Q: A leucine on one of the target's helices lies among several side chains of the starting nanobody. What are the two proteins?

A: The target is a PucR C-terminal helix-turn-helix domain-containing protein from Bacillaceae, and the nanobody is the binder. All structures and outcomes here are computed, not measured.

Q: These are the sequences, numbered sequentially rather than by an antibody scheme.

Target: MNVVFHRFRQKGFALFEELGAYTILHHLDNKEAVEFFIKRHLEPLLNYSEGKSMDLFHTLRVFLYNNGNIKNSAEELFIHRSSLLYRLEKIESLLEIDLNDADHRFNMMMAYKLYDLYYSKTTERI

Starting binder: QVQLVESGGGLVQAEGSLRLSCLVSGDELSNALVGWYRQAPGKQREFVARIWASGSTDYADSVRGRFTISKDNSKKTLYLQMGSLQPEDTAVYYCRLWDRDPYWGQGTQVTVSS

The two are predicted to dock like this:
């Protein structure tokens, strides 16, 4: 059980609405299926690298978690807006998606939610 | 702070073997996504191999069948066993750990002479 998800469960029903999709995703116990979904949607970003300064996997996570807000995303990444736009164009090319398409955004967000639930150990304190 | 320290690089003759090691500080290795990348002179850094928490592995086509990624959680070490080495494998090899923030090692040089 992921530490973040476990903590919310211990707080009981008062935090249920804050868990959102995790109330369903928590029941996905098959690591291989979760890994397959993540690979299927994000593998080109996992493989891509132009050094330490351009991490497209991390960039897309920040963009999605900021609800597609360019200003907030660039500020969190500590880069200029123009650099973020360049990265997003590269991301769309590598994944062959449109980040303005609702189904594409949903699949990408799901992949990051699953990754954060099962594979991310680094969690900011709540 | 996670720290990654690569070792095991060096000079080797073609068709030779090397094993690279990456020591991962703390308890970050066991459930993390970790892997190896390499960068040859004048080229972009490229994916080499990756191992998932489940033990599933991915390899770049150029190394499949010749390289084996593994890890030992008790020793906090990620390995890359490289066999049938060719001059094209000459590069700086980097260990990477995926978390919310990416972590990279400083790299270890592998040079394959013919």
């Amino acid at each position: 059980m992921n530490v973040v998800f476990h903590r919310f469960r211990q707080k009981g029903f008062a935090l249920f609405e804050e868990l959102g999709a995790y109330t369903i995703l928590h029941h996905l116990d098959n690591k291989e299926a979760v890994e397959f979904f993540i690979k299927r949607h994000l593998e080109p970003l996992l493989n891509y690298s132009e050094g330490k300064s351009m991490d497209l996997f991390h960039t897309l996570r920040v963009f999605l978690y900021n609800n597609g807000n360019i200003k907030n995303s660039a500020e969190e990444l500590f880069i200029h807006r123009s650099s973020l736009l360049y990265r997003l164009e590269k991301i769309e090319s590598l994944l062959e998606i449109d980040l303005n398409d609702a189904d594409h955004r949903f699949n990408m967000m799901m992949a990051y939610k699953l990754y954060d639930l099962y594979y991310s150990k680094t969690t900011e304190r709540i | 702070q996670v720290q990654l320290v690569e070792s095991g690089g060096g000079l080797v003759q073609a068709e030779g073997s090397l094993r690279l090691s990456c020591l991962v500080s703390g308890d970050e290795l066991s459930n993390a996504l970790v892997g190896w990348y390499r960068q040859a002179p004048g080229k972009q850094r490229e994916f080499v191999a990756r191992i998932w928490a489940s033990g599933s592995t991915d390899y770049a086509d150029s190394v499949r069948g010749r390289f084996t990624i593994s890890k030992d959680n008790s020793k906090k070490t990620l390995y890359l066993q490289m066999g049938s080495l060719q001059p094209e494998d000459t590069a700086v090899y980097y260990c990477r750990l995926w978390d919310r923030d990416p972590y990279w090692g400083q790299g270890t040089q592998v040079t394959v002479s013919s």

If I introduce A53L/R100Y/P102S, does binding go down?

A: No, it is predicted to go up, and this design becomes the parent. In CDR3, Tyr100 trades arginine's contacts with target Thr122 for packing against His58 and Arg61. Leu53 in CDR2 still rests on target Tyr119, and Ser102 only grazes target Asp55. Tyrosine's new footing may help, but the substitutions arrive together.

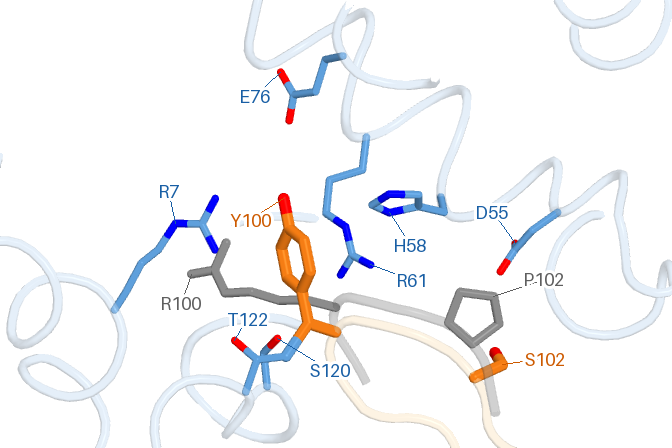
R100Y/P102S near target Asp55, His58, Arg61 and Thr122, with old side chains gray, new ones orange and target residues blue. Each close-up shows one of several predicted models, with close polar atoms joined by dashes; a bond that most other predictions lack is treated as absent in the text.

Q: Would you expect E28Y/S102N to loosen the binder's hold?

A: Yes, the modelled hold loosens. Tyr28 in CDR1 only brushes target Thr122, where glutamate had no steady partner. Asn102 settles against target Asp55, but binder Gln44 loses its hydrogen bond to target Glu50.

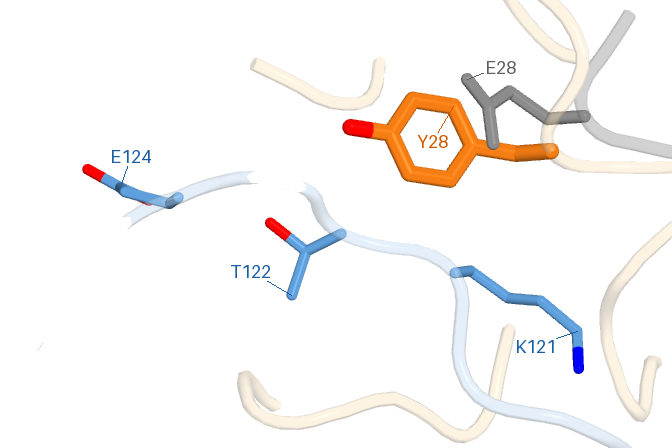
E28Y near target Lys121, Thr122 and Glu124.

Q: Claim: the N31R design and the parent bind about equally. True or false?

A: True, as predicted, and the parent stays. Asn31 in CDR1 packs on target Lys121, whereas arginine skims it, Tyr118 and Tyr119. Gains elsewhere may offset the looser contact.

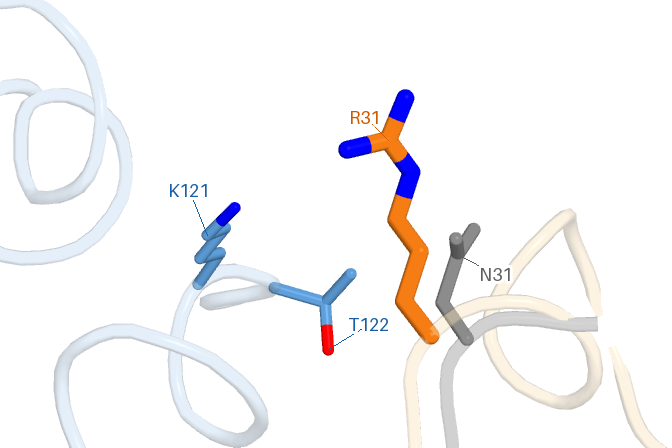
N31R near target Lys121 and Thr122.

Q: Is D99H/S102H a stronger binder than the parent?

A: No, it is predicted to be weaker. His102 reaches target Ser53, but His99 gives up aspartate's hydrogen bonds to the backbone of target Lys121 and Thr122. Binder Tyr100 also loses contacts with target His58 and Arg61, suggesting that CDR3 shifts.

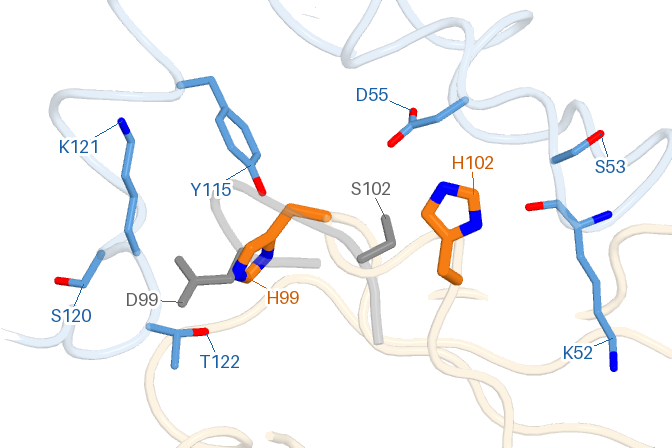
D99H/S102H near target Ser53, Asp55, Lys121 and Thr122.

Q: Does binding go down with W52K/R96K?

A: Yes, the predicted drop is large, and no reliable binding arrangement emerges. In the parent, Trp52 in CDR2 covers target Glu35, Ile38, Lys39, Leu46 and Tyr119, while Arg96 in CDR3 forms a salt bridge with target Asp55. Lysine has neither tryptophan's broad face nor arginine's forked tip, so either loss could matter.

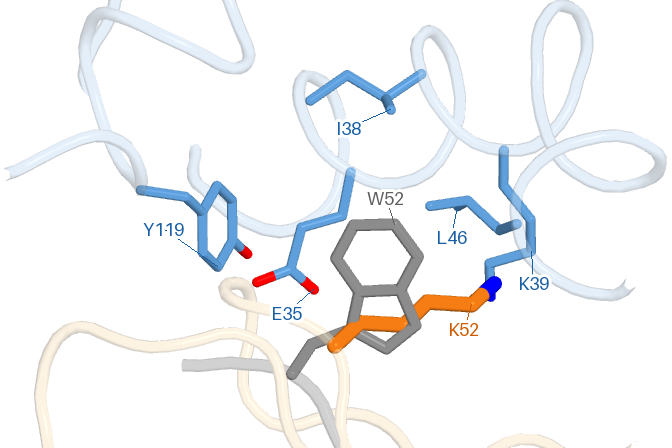
W52K, laid onto the parent's pose, near target Glu35, Ile38, Lys39, Leu46 and Tyr119.

Q: Would D101Y loosen the hold?

A: No, the computed hold tightens greatly, making this the parent. Both old and new CDR3 side chains only graze target His58, so direct contacts don't explain it. Elsewhere, binder Leu53, Arg96 and Asp99 gain hydrogen bonds to target Tyr119, Tyr48 and Tyr115 respectively, perhaps because the binder sits differently.

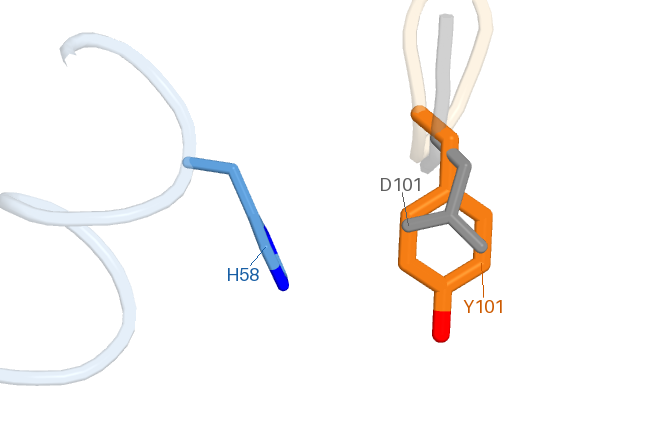
D101Y near target His58.

Q: Claim: W52F binds about as well as the parent. True or false?

A: False; it is predicted to bind worse. Phenylalanine keeps target Glu35 and Lys39 but loses Ile38, Leu46 and Tyr119. The smaller ring apparently cannot span this hydrophobic patch.

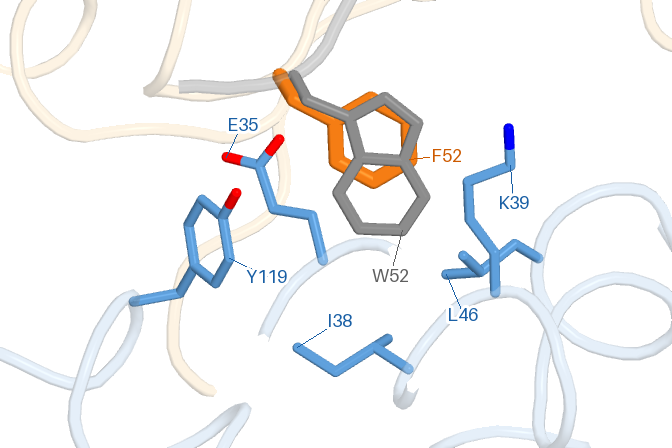
W52F near target Glu35, Ile38, Lys39, Leu46 and Tyr119.

Q: Is Y100R stronger than the parent?

A: No, weaker by prediction. Arginine retains the backbone hydrogen bond to target Arg61 and touches Thr123, but loses tyrosine's packing on His58, Arg61, Asp116 and Ser120. Its positive charge also lies near target Arg61, probably causing repulsion.

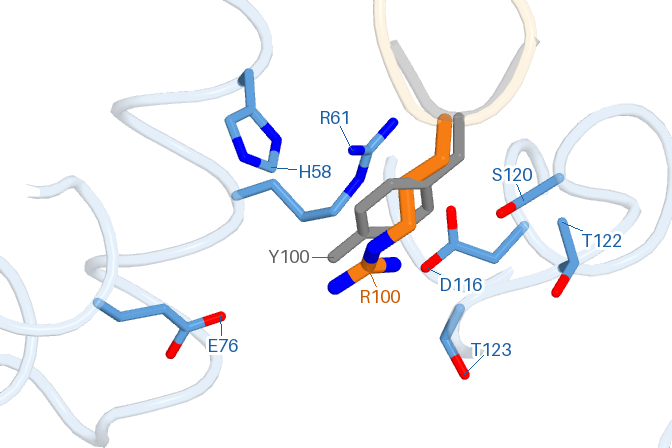
Y100R near target His58, Arg61, Asp116, Ser120 and Thr123.

Q: If I introduce L33F/L53G/Y100I, does binding drop?

A: Yes, predicted binding falls sharply. Phe33 in CDR1 adds target Tyr115 to its contacts, but Gly53 scarcely reaches target Glu35 and Tyr119, which leucine engaged. Ile100 replaces tyrosine's broad packing with a backbone hydrogen bond to target His58. The lost surface plausibly outweighs the gain.

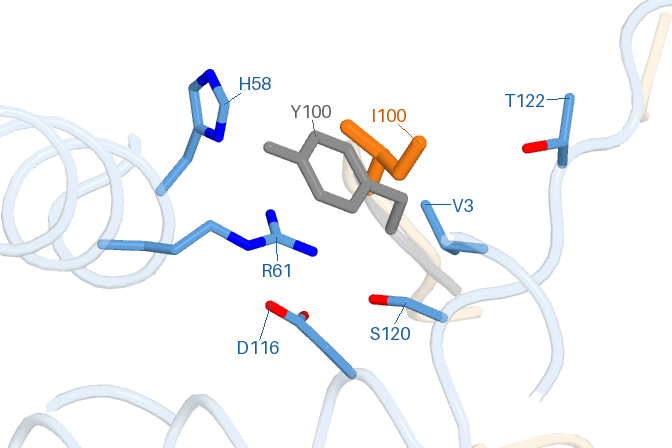
Y100I near target His58, Arg61, Asp116 and Ser120.

Q: Would you expect R96Y to loosen the hold?

A: Yes, greatly, in the prediction, with no dependable pose remaining. The parent's Arg96 hydrogen-bonds to the backbone of target Tyr48, near the acidic Asp55. A rigid, neutral ring probably suits this polar spot poorly.

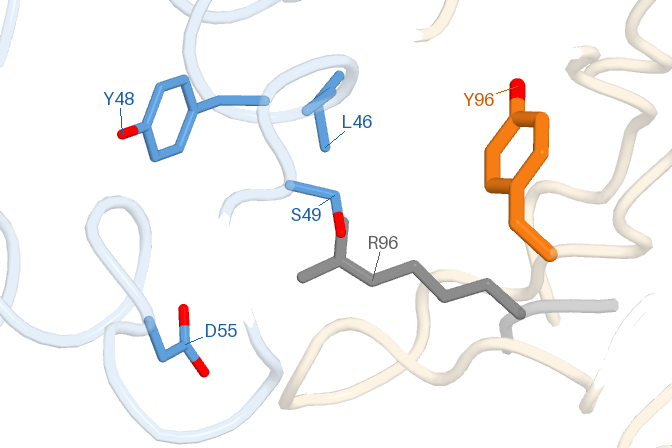
R96Y near target Leu46, Tyr48, Ser49 and Asp55.

Q: Claim: L53N/S54K/Y100H and the parent bind about equally. True or false?

A: False; it is predicted to bind far worse, and its placement is uncertain. The substitutions replace the leucine against target Tyr119, the CDR2 serine hydrogen-bonded to target Glu35, and the tyrosine against target His58 and Arg61. Their effects cannot be separated.

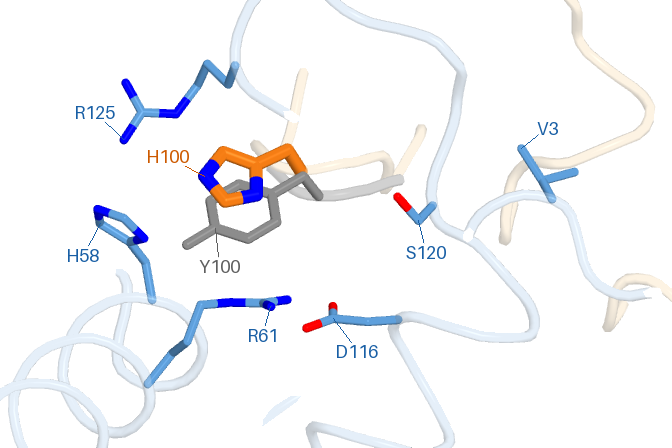
Y100H, laid out with target His58, Arg61, Asp116 and Ser120.

Q: Is N31W/D99F a stronger binder?

A: No, it is expected to be much weaker. Both new rings pack on target Lys121, a firmer contact than Asn31 makes, and Phe99 keeps aspartate's backbone hydrogen bond to target Tyr115. Binder Tyr100 loses target Ser120, but that hardly explains so large a fall.

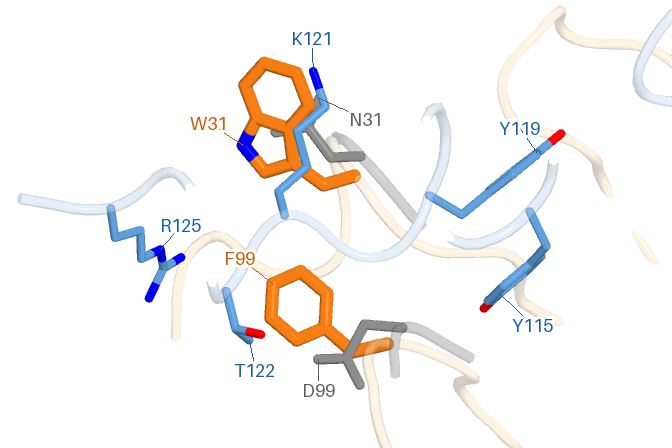
N31W/D99F near target Tyr115, Tyr119 and Lys121.

Q: Does Y101S/S102P bring binding down?

A: Yes, steeply, according to the prediction. Ser101 loses tyrosine's light touch on target His58, and Pro102 packs on target Asp55 without serine's hydrogen bond. Binder Arg96 also lets go of target Tyr48, so CDR3 may be rearranging.

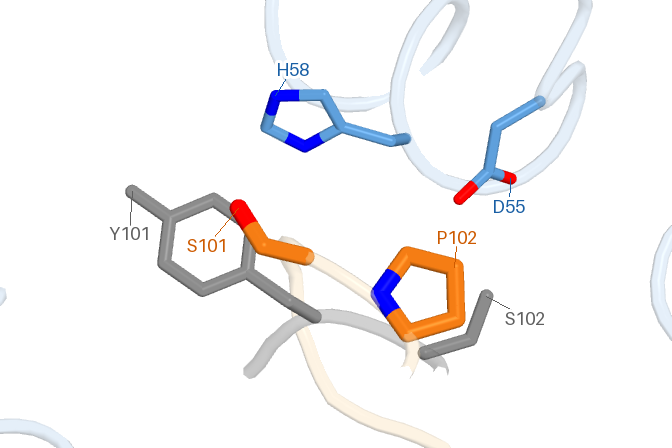
Y101S/S102P near target Asp55 and His58.

Q: Would W98F/D99S loosen the hold?

A: No, the modelled hold tightens, and this becomes the parent. Phe98 in CDR3 keeps tryptophan's packing on target Leu46 and Phe57 and adds a backbone hydrogen bond to Tyr115. Ser99 keeps its own bond to target Tyr115 and gains one to Glu124, while binder Tyr100 picks up target Glu124 and Arg125. Removing aspartate's charge may let that glutamate approach, though neither substitution is tested alone.

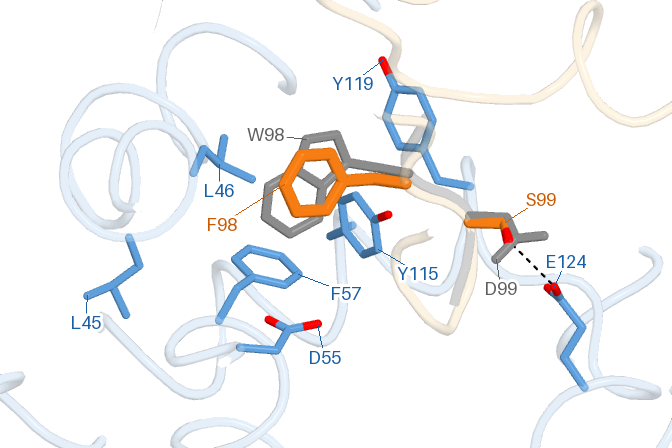
W98F/D99S near target Leu46, Phe57, Tyr115 and Glu124.

Q: Claim: Y101Q/Y103R binds about as well as the parent. True or false?

A: False; predicted binding is worse. Both CDR3 tyrosines hydrogen-bond to target Glu124 in the parent. Gln101 keeps only target His58, and Arg103 finds no steady partner despite its complementary charge. Binder Ser99 also loses Glu124, suggesting these contacts support one another.

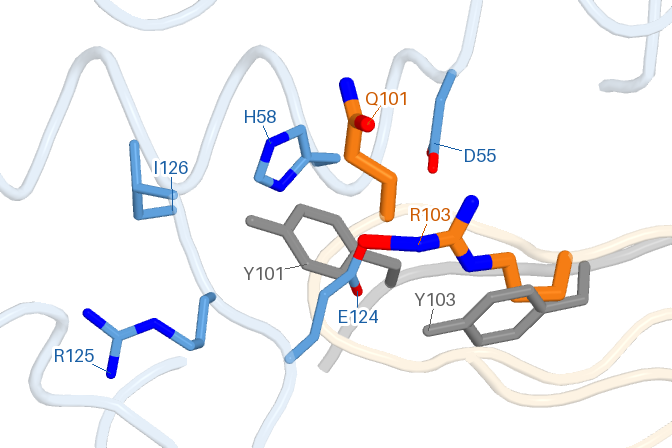
Y101Q/Y103R near target His58, Glu124 and Arg125.

Q: Is R50G/R96L/S99W stronger than the parent?

A: No, it is predicted to be far weaker, with no trustworthy pose. Gone are the arginines that form salt bridges, Arg50 in CDR2 with target Glu43 and Arg96 with target Asp55, along with the Ser99 hydroxyl that bonds to target Glu124. Any of these losses could contribute.

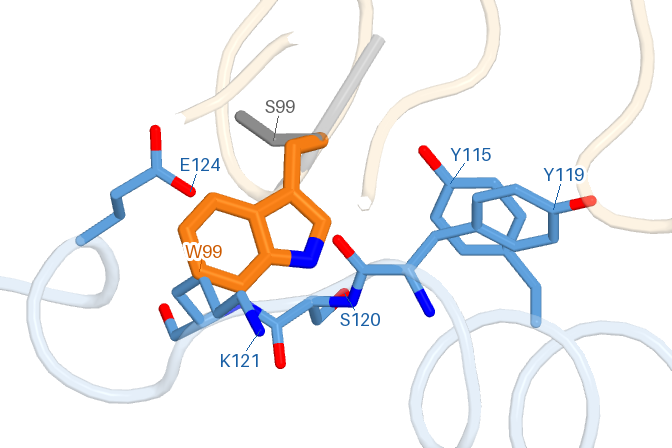
S99W, laid onto the parent's pose, near target Tyr115, Ser120 and Glu124.

Q: Which design is best overall, and what does this target want?

A: The best carries A53L/W98F/D99S/R100Y/D101Y/P102S and is predicted to bind far better than the start, with a confidently modelled interface.

Final binder: QVQLVESGGGLVQAEGSLRLSCLVSGDELSNALVGWYRQAPGKQREFVARIWLSGSTDYADSVRGRFTISKDNSKKTLYLQMGSLQPEDTAVYYCRLFSYYSYWGQGTQVTVSS

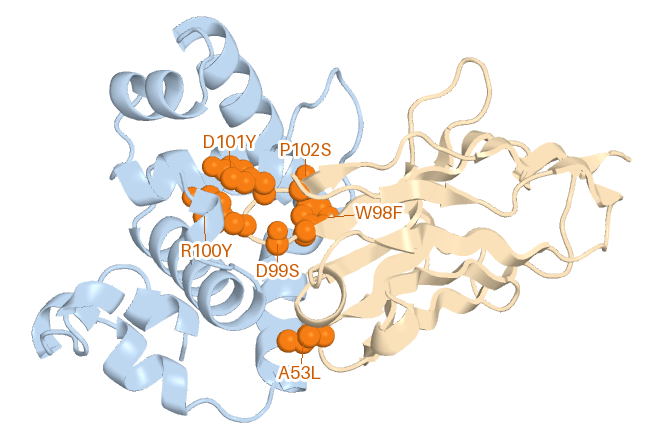
The final complex, target pale blue and binder pale orange, with side chains that differ from the start as orange spheres.

A: The predictions favor hydrophobic cover for target Leu46 and its neighbors, supplied by binder Leu33, Trp52 and Phe98, with Leu53 against target Tyr119. They favor tyrosines at binder positions 100 and 101, beside target His58, Arg61 and Glu124, and arginine at 96, facing target Tyr48 and Asp55. Single substitutions support the choices at 52, 96, 100 and 101.

Less directly, they favor binder Arg50 opposite target Glu43, and hydroxyl groups at binder positions 54, 99, 102 and 103 to meet the target's acidic side chains. They argue against a smaller ring at 52, positive charge at 100, tyrosine at 96, aspartate at 101 and, on evidence from combined substitutions only, bulky rings at 99.